User: The target is a DUF6953 family protein from Pseudomonadota.

Target sequence: MKATASDAAAWMKNFIESNAILYQEVAVGEIIRQFGDHLSTVNSNGNLAISAAVLKVFNTITGNDVVWVRSERMWRKRQPYDSPGRQQP

Starting nanobody, numbered sequentially along the chain: QVQLQESGGGLVQAGGSLRLSCAASGSIFGIVYMGWYRQAPGKEREQVAGIKRSRFLKYADSVKGRFTISRDNDTVYLQMNSLKPEDTAVYYCAARAFGRGRGGGIAKYWGQGTQVTVSS

In silico complex, binder last:
């Protein structure tokens, strides 16, 4: 049975809960290794990225509690100093 | 570590064809994606074509129908047909592979580049 986008998204959420920080490149590597290549994509810059389907579920199940830090290319739990929204500089 | 060696570049007249090759060596079993990028003078490097281990193919719009990427074991090829002067660039082979150990992310590897020159 092929792993689903929900399987990978749940892994991402649990990783952040256990490790505080999830770098995008770590996430891409582990998702491919554990769940399969079909849950990855190649973005317009030619880099491997997490599929849109996985990110959609991940964003839904983590809501406002997890933020994307653009400068660090990582996700972490929201902090009191964060701006509104999921995207942080 | 992964080492990449390009070959097959050169000078060709517009309308002609070239076949680029990129041989991978080293820790090749971790490679999940290979592709070709190009950089013309004064321009940013752009993706040309790529192939995932699962055989998914990706092409830049500017080369669709003229270029074909393929893979045979640890070597990736770029067949370039109907070449135009605007295809003139240094072509780089690239690989994406698991980093060292679990949780090591995706590492990027580049070849040295091979010059393709298309004269009109």
């Amino acid at each position: 049975m092929k792993a689903t986008a929900s399987d990978a998204a749940a892994w991402m959420k649990n990783f952040i809960e256990s490790n505080a920080i999830l770098y995008q490149e770590v996430a891409v590597g582990e998702i491919i290794r554990q769940f399969g290549d079909h849950l990855s994509t190649v973005n317009s810059n030619g880099n491997l990225a997490i599929s849109a389907a996985v990110l959609k579920v991940f964003n839904t199940i983590t809501g406002n509690d997890v933020v994307w830090v653009r400068s660090e290319r990582m996700w972490r739990k929201r902090q009191p100093y964060d701006s509104p929204g999921r995207q942080q500089p | 570590q992964v080492q990449l060696q390009e070959s097959g570049g050169g000078l060709v007249q517009a309308g002609g064809s070239l076949r680029l090759s990129c041989a991978a060596s080293g820790s090749i079993f971790g490679i999940v994606y290979m592709g070709w990028y190009r950089q013309a003078p004064g321009k940013e490097r752009e993706q040309v074509a790529g192939i995932k281990r699962s055989r998914f193919l990706k092409y830049a719009d500017s080369v669709k129908g003229r270029f074909t990427i393929s893979r045979d074991n640890d070597t990736v090829y770029l067949q370039m047909n109907s070449l135009k002067p605007e295809d003139t660039a240094v072509y780089y082979c690239a690989a994406r592979a698991f980093g060292r150990g679990r949780g090591g992310g995706i590492a990027k590897y580049w070849g040295q580049g091979t010059q393709v020159t298309v004269s009109s």

All structures and effects discussed here come from computation, not from laboratory measurement.

What does Y33→V do in the binder's CDR1?

Expert: Predicted affinity falls. Binder Y33 rests against target V42 and L48, and with valine there the complex cannot be modelled reliably. A short side chain may be unable to reach across this hydrophobic patch as the ring does. The starting nanobody remains the working design.

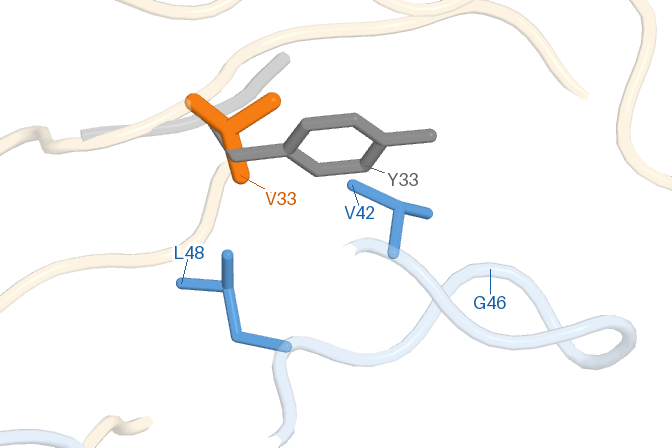
Y33→V beside target V42, G46 and L48, with the old side chain in gray, the new one in orange and target residues in blue. These views use one predicted model apiece and draw its polar contacts as dashes; the text follows the consensus of the predictions, so the two can differ.

User: What about F98→L/R102→P/G103→Y in CDR3?

Expert: Predicted affinity rises sharply, and all three swaps enter the working design. Binder L98 covers target G29, I32 and R33, as phenylalanine does. P102 gives up a salt bridge with target E30 but also removes a positive charge near target R33. Y103 keeps the backbone hydrogen bond to E30 and lays a ring against target F15, V26 and E30.

Elsewhere, binder K52 adds contacts with target S40 and T41, and binder I106 gains a backbone hydrogen bond to target E25, while binder S54 loses its backbone bond to target D37. The new aromatic packing is a plausible contributor, but this trial cannot separate the swaps.

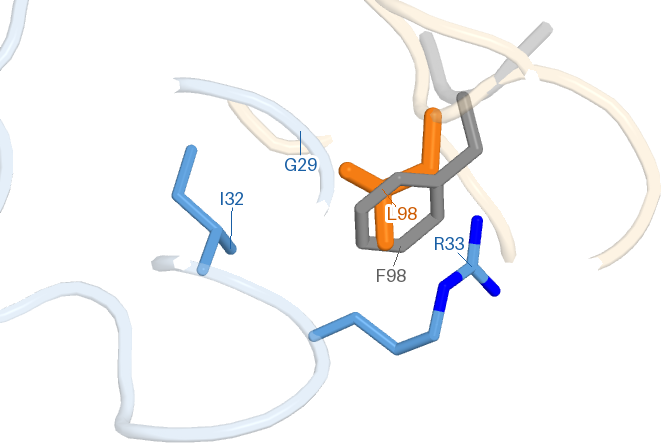
F98→L with target G29, I32 and R33.

User: How does I106→L in CDR3 fare?

Expert: Predicted affinity is much lower, so I106 stays. Both isomers touch target V28, G29 and L48 and make a backbone hydrogen bond to target E25, so the contacts do not explain the drop. Isoleucine branches closer to the backbone, which might suit the shape of this site better.

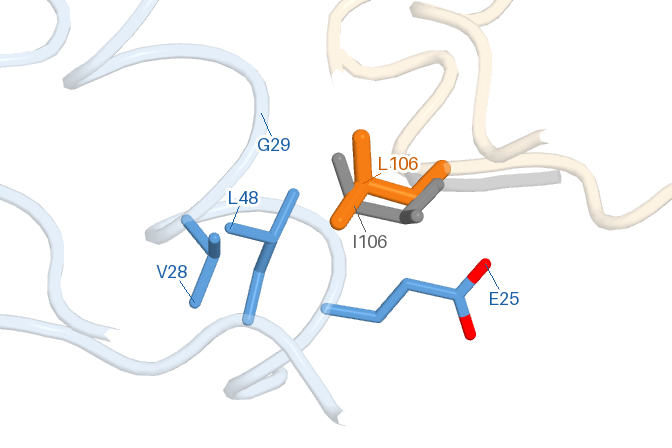
I106→L among target E25, V28, G29 and L48.

User: And Y103→E in the same loop?

Expert: This swap is predicted to be strongly deleterious, and Y103 is kept. Glutamate touches only target V26, losing the packing against F15 and E30 and the backbone bond to E30. Binder K52 and R96 also lose touch with target T41 and L48, respectively. A carboxylate probably fits poorly on a partly hydrophobic surface beside the acidic E30.

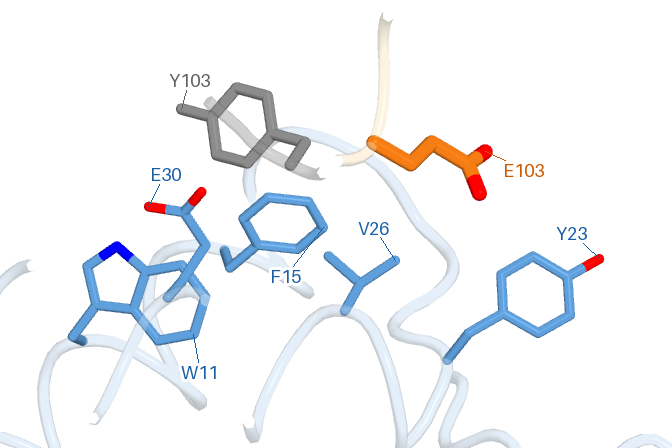
Y103→E near target W11, F15, Y23, V26 and E30.

User: What happens with R96→L, near the start of CDR3?

Expert: Predicted binding is improved, and L96 joins the working design. Arginine hydrogen-bonds to target N47 and leans on target L48, whereas leucine fits against both without that bond. Binder K52 loses its contact with target T41. Compact nonpolar packing seems to be worth more here than a hydrogen bond from a long, charged side chain that is costly to bury.

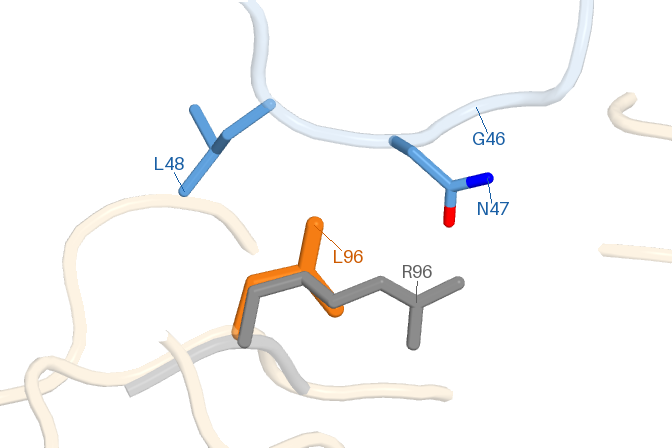
R96→L next to target G46, N47 and L48.

User: With L96 in place, what does I106→L do?

Expert: Predicted affinity again falls steeply, and isoleucine is retained. This time leucine keeps target V28 and L48 but loses G29 and the backbone bond to E25. Among other rearrangements, the salt bridge from binder K52 to target D37 disappears. The same result in two backgrounds suggests that position 106 depends on shape as well as hydrophobicity.

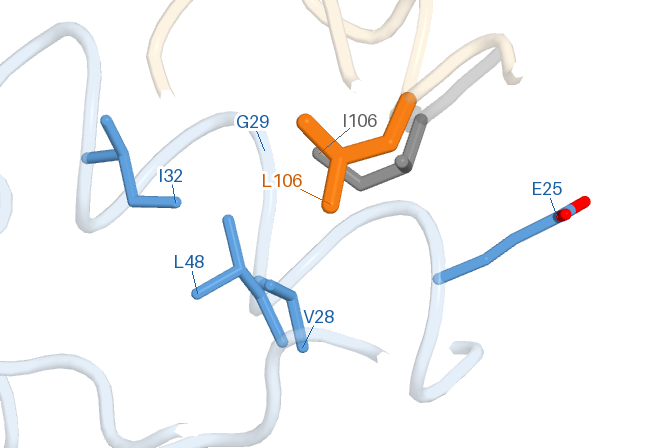
I106→L with target E25, V28, G29, I32 and L48.

User: What is the effect of K58→N in CDR2?

Expert: Predicted binding is reduced, so K58 stays. Lysine lies against target V42 and hydrogen-bonds to its backbone. Asparagine keeps only the packing, presumably because it is too short to make the bond. Binder V32, Q47 and F56 also lose their respective contacts with target L48, N43 and V42.

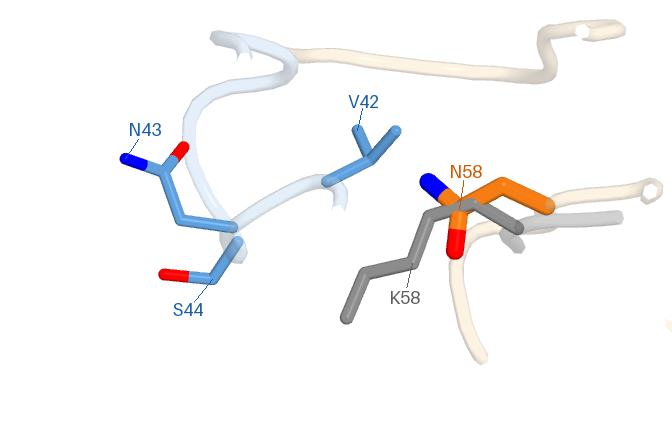
K58→N beside target V42, N43 and S44.

User: How about K52→Y/Y103→G/I106→L, across CDR2 and CDR3?

Expert: Predicted affinity is far lower, and the set is discarded. The nanobody docks in a different way. Binder K52's salt bridge to target D37 and hydrogen bonds to D37 and S40 vanish, and Y52 instead meets target F15, N19, I21 and V26. Binder G103 only grazes target Y81, while L106 sits on target I21. Three anchoring side chains change at once, so none can take the whole blame.

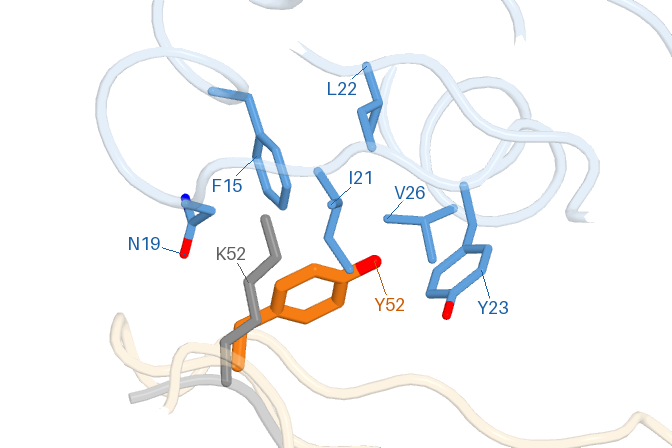
K52→Y, with the old binder overlaid on the new pose, near target F15, N19, I21, L22, Y23 and V26.

User: What comes of K52→F/L96→I/P102→R in those two loops?

Expert: Predicted binding is greatly reduced, and none is adopted. The binder shifts on the target. Its F52 touches target D37 and T41 but cannot supply lysine's salt bridge or hydrogen bonds. I96 keeps target L48 and loses N47, and R102 merely brushes target E30. Binder V32 and Q47 lose contacts too. The missing polar network is a likely factor, though it is not isolated.

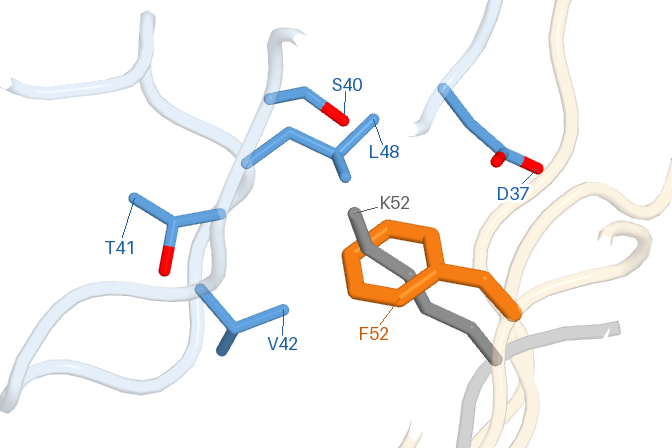
K52→F with target D37, S40, T41, V42 and L48.

User: What does Y33→T do in CDR1?

Expert: Predicted affinity falls a long way, so Y33 remains. Tyrosine covers target V42 in the working design, while threonine touches target L48 instead. Binder G99 gains a backbone bond to target R33, but binder Y37 loses its packing against target G46, Q47 its bond to target N43, and K52 its salt bridge to target D37. Taken with the valine trial, this suggests that small branched residues cannot stand in for the ring.

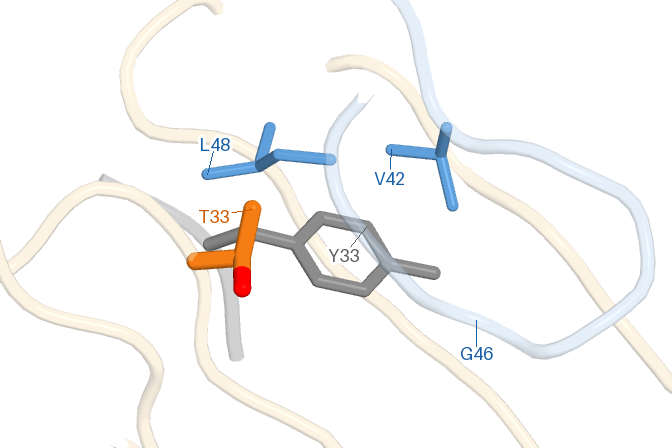
Y33→T near target V42, G46 and L48.

User: And R55→G in CDR2?

Expert: Predicted binding is essentially unchanged. Neither residue makes a lasting contact with the target, so the arginine appears to add little to the interface. The working design keeps R55.

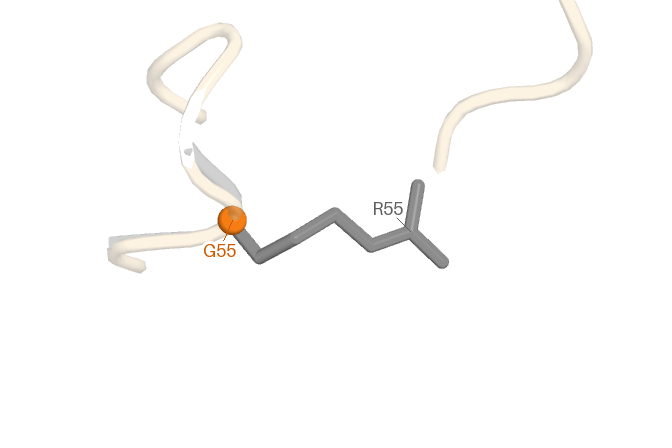
R55→G, with no target residue near enough to draw.

User: What about G101→R in CDR3?

Expert: The swap is predicted to be about neutral, and G101 stays. Glycine only skims target E30, and arginine finds no stable partner. Placing a positive charge in the neighbourhood of an acidic residue does not ensure a salt bridge.

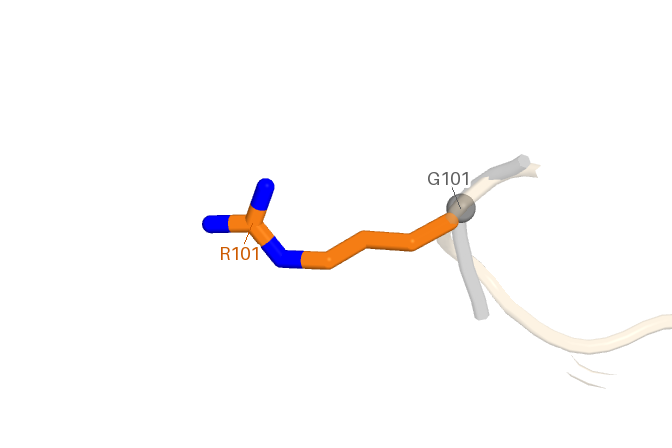
G101→R, with no target residue within drawing range.

User: How does K52→F/F56→S/P102→R turn out, in CDR2 and CDR3?

Expert: Predicted affinity is much lower, leaving the working design as it is. Binder F52 spreads over target D37, T41, V42 and L48 without lysine's polar bonds. S56 gives up the ring's contact with V42, and R102 hardly reaches target E30. Binder S54 gains a backbone bond to D37, but binder V32, Q47 and K58 each lose a contact. In this combination, broader packing at 52 apparently cannot make up for what is removed.

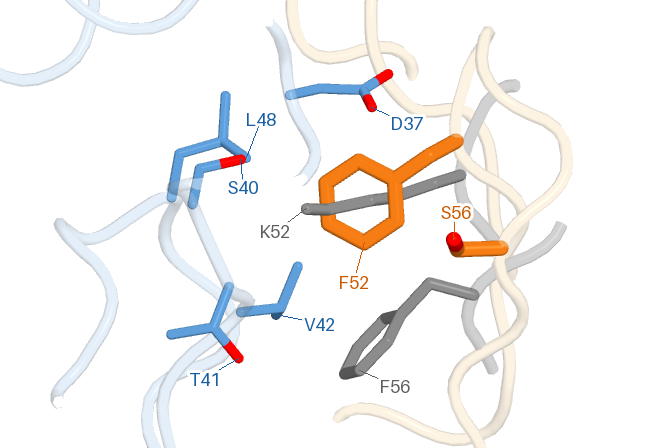
K52→F/F56→S beside target D37, S40, T41, V42 and L48.

User: What happens with Y103→F/G105→R/K108→G, all in CDR3?

Expert: Together they are predicted to be highly deleterious and are not kept. In the working design, binder Y103 covers target F15, V26 and E30, G105 lightly touches target E25, V26 and G29, and K108 hydrogen-bonds to target N47. The variant has no dependable docked structure. Crowding at 105, the lost hydroxyl and the lost lysine could each matter.

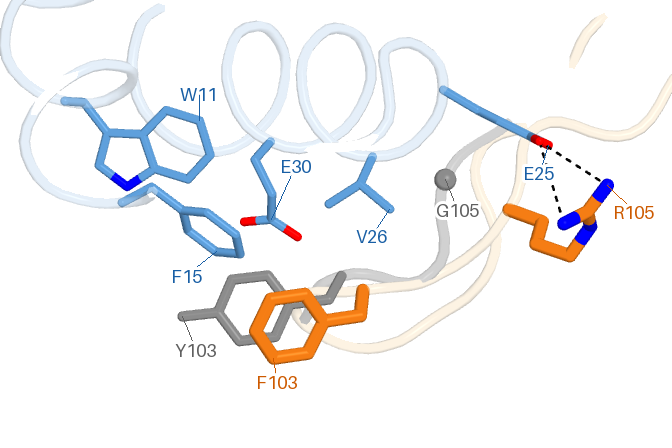
Y103→F/G105→R near target W11, F15, E25, V26 and E30.

User: And F56→V/Y103→V/G105→Y, in CDR2 and CDR3?

Expert: Predicted affinity falls heavily, so these are set aside. No trustworthy placement emerges from which to read new contacts. The swaps remove the binder's F56 ring from target V42 and its Y103 ring from target F15, V26 and E30. They also add bulk where G105 approaches the target helix. Space there may be tight, but position 105 has not been changed alone.

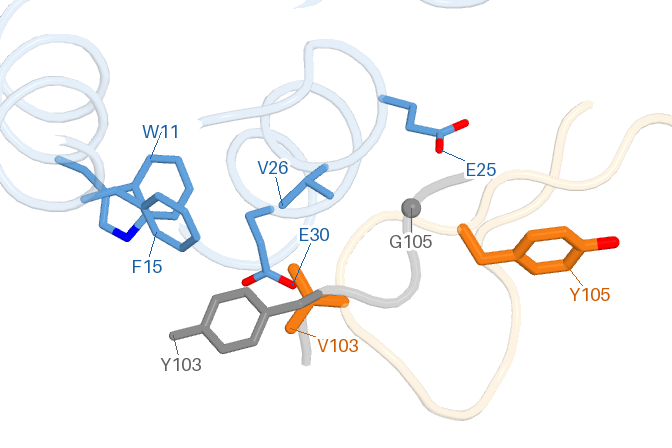
Y103→V/G105→Y with target W11, F15, E25, V26 and E30.

User: What is the effect of S54→E in CDR2?

Expert: Predicted affinity is lower, and S54 is retained. Serine hydrogen-bonds to target D37, whereas glutamate just rests against it. Target V42 also trades its packing with binder K58 for binder K52. The likely cost is replacing a hydrogen-bond donor with a negative charge beside an aspartate.

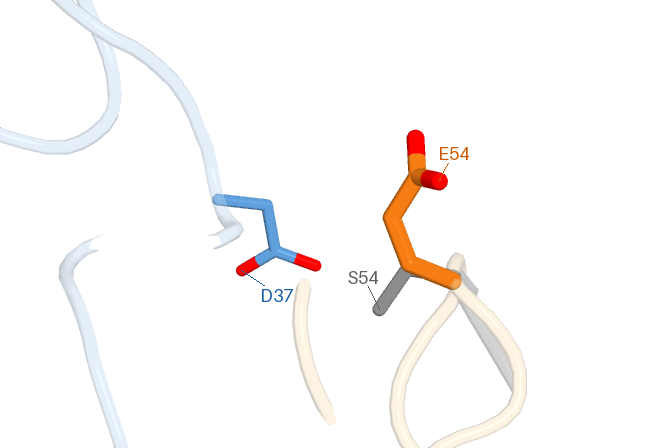
S54→E next to target D37.

User: How does F29→S in CDR1 fare?

Expert: It leaves predicted binding about unchanged, and F29 stays. Neither side chain consistently meets the target. Binder Q47 loses its hydrogen bond to the backbone of target N43, which suggests that this bond is not essential by itself.

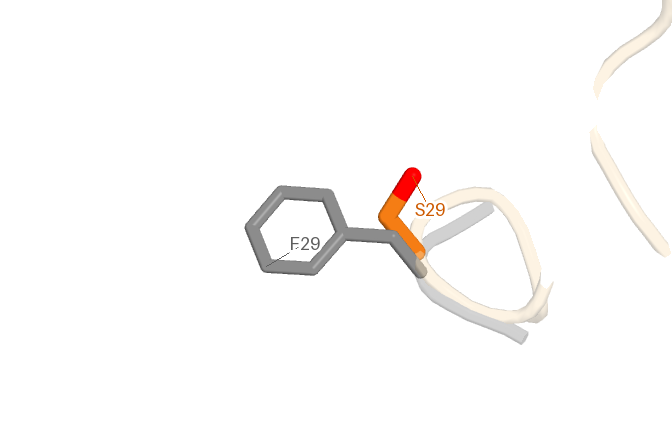
F29→S, with no target residue close enough to show.

User: What about V32→W/L96→R/I106→V, in CDR1 and CDR3?

Expert: Predicted binding is severely reduced, and the working design stands. Binder V32 normally contacts target I32, L96 contacts target N47, and I106 contacts target V28 and G29, with all three meeting at target L48. The variant cannot be placed with confidence. Adding bulk, restoring a charge and trimming a side chain probably disrupts this hydrophobic cluster, although each swap's share is unknown.

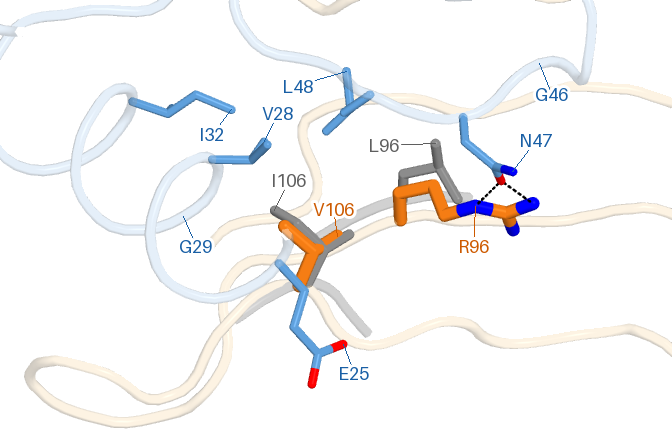
L96→R/I106→V among target E25, V28, G29, I32, G46, N47 and L48.

User: What does I28→T do in CDR1?

Expert: It is predicted to be roughly neutral, so I28 is kept. Neither isoleucine nor threonine holds a contact with the target, which probably explains why the added polarity matters little.

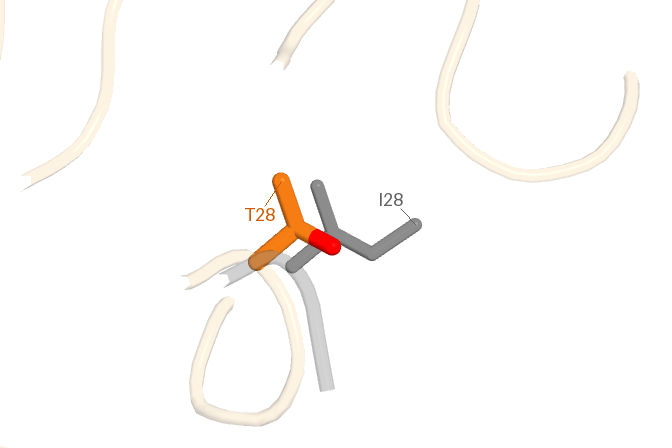
I28→T, with no target residue near enough to appear.

User: Which design comes out best overall?

Expert: It is the one carrying R96→L/F98→L/R102→P/G103→Y. Its predicted affinity is far higher than the starting nanobody's, and its interface is modelled with confidence.

Final sequence: QVQLQESGGGLVQAGGSLRLSCAASGSIFGIVYMGWYRQAPGKEREQVAGIKRSRFLKYADSVKGRFTISRDNDTVYLQMNSLKPEDTAVYYCAALALGRGPYGGIAKYWGQGTQVTVSS

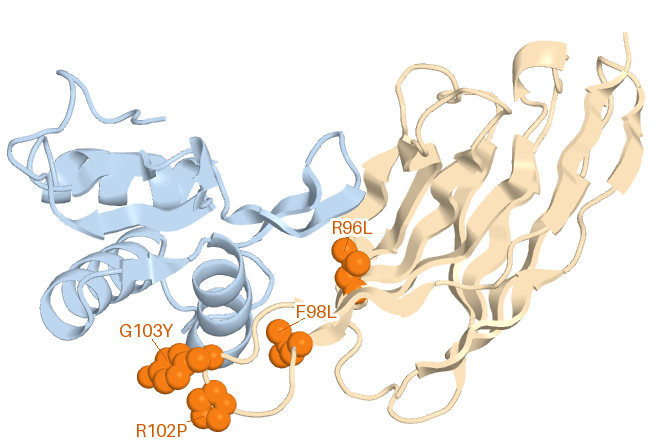
The whole final complex, with the target in pale blue, the binder in pale orange and the side chains that differ from the start as orange spheres.

User: What does this target want from a binder?

Expert: The predictions favor closely fitted nonpolar side chains over the target's helical face and around its L48. On the binder, that means isoleucine over leucine at 106, leucine over arginine at 96, and tyrosine at 103 against target F15, V26 and E30. Binder V32 and L98 complete this surface, though their separate contributions, like that of P102, are untested. At binder position 33, beside target V42, tyrosine is preferred to valine or threonine.

Along the target's D37 to V42 stretch, the predictions favor hydrogen-bond donors: binder S54 for D37, the long K58 for the backbone of V42, and probably K52 for D37 and S40, though K52 is replaced only in combinations. Binder F56, Y37 and K108 add modelled contacts with target V42, G46 and N47, respectively. Binder positions 28, 29, 55 and 101 tolerate the swaps tried, without gain.

The predictions argue against acidic residues facing target D37 or E30, small branched residues at binder position 33, and even a change of isomer at 106. More tentatively, they disfavor aromatic rings at 52 and bulky side chains at 32 or 105.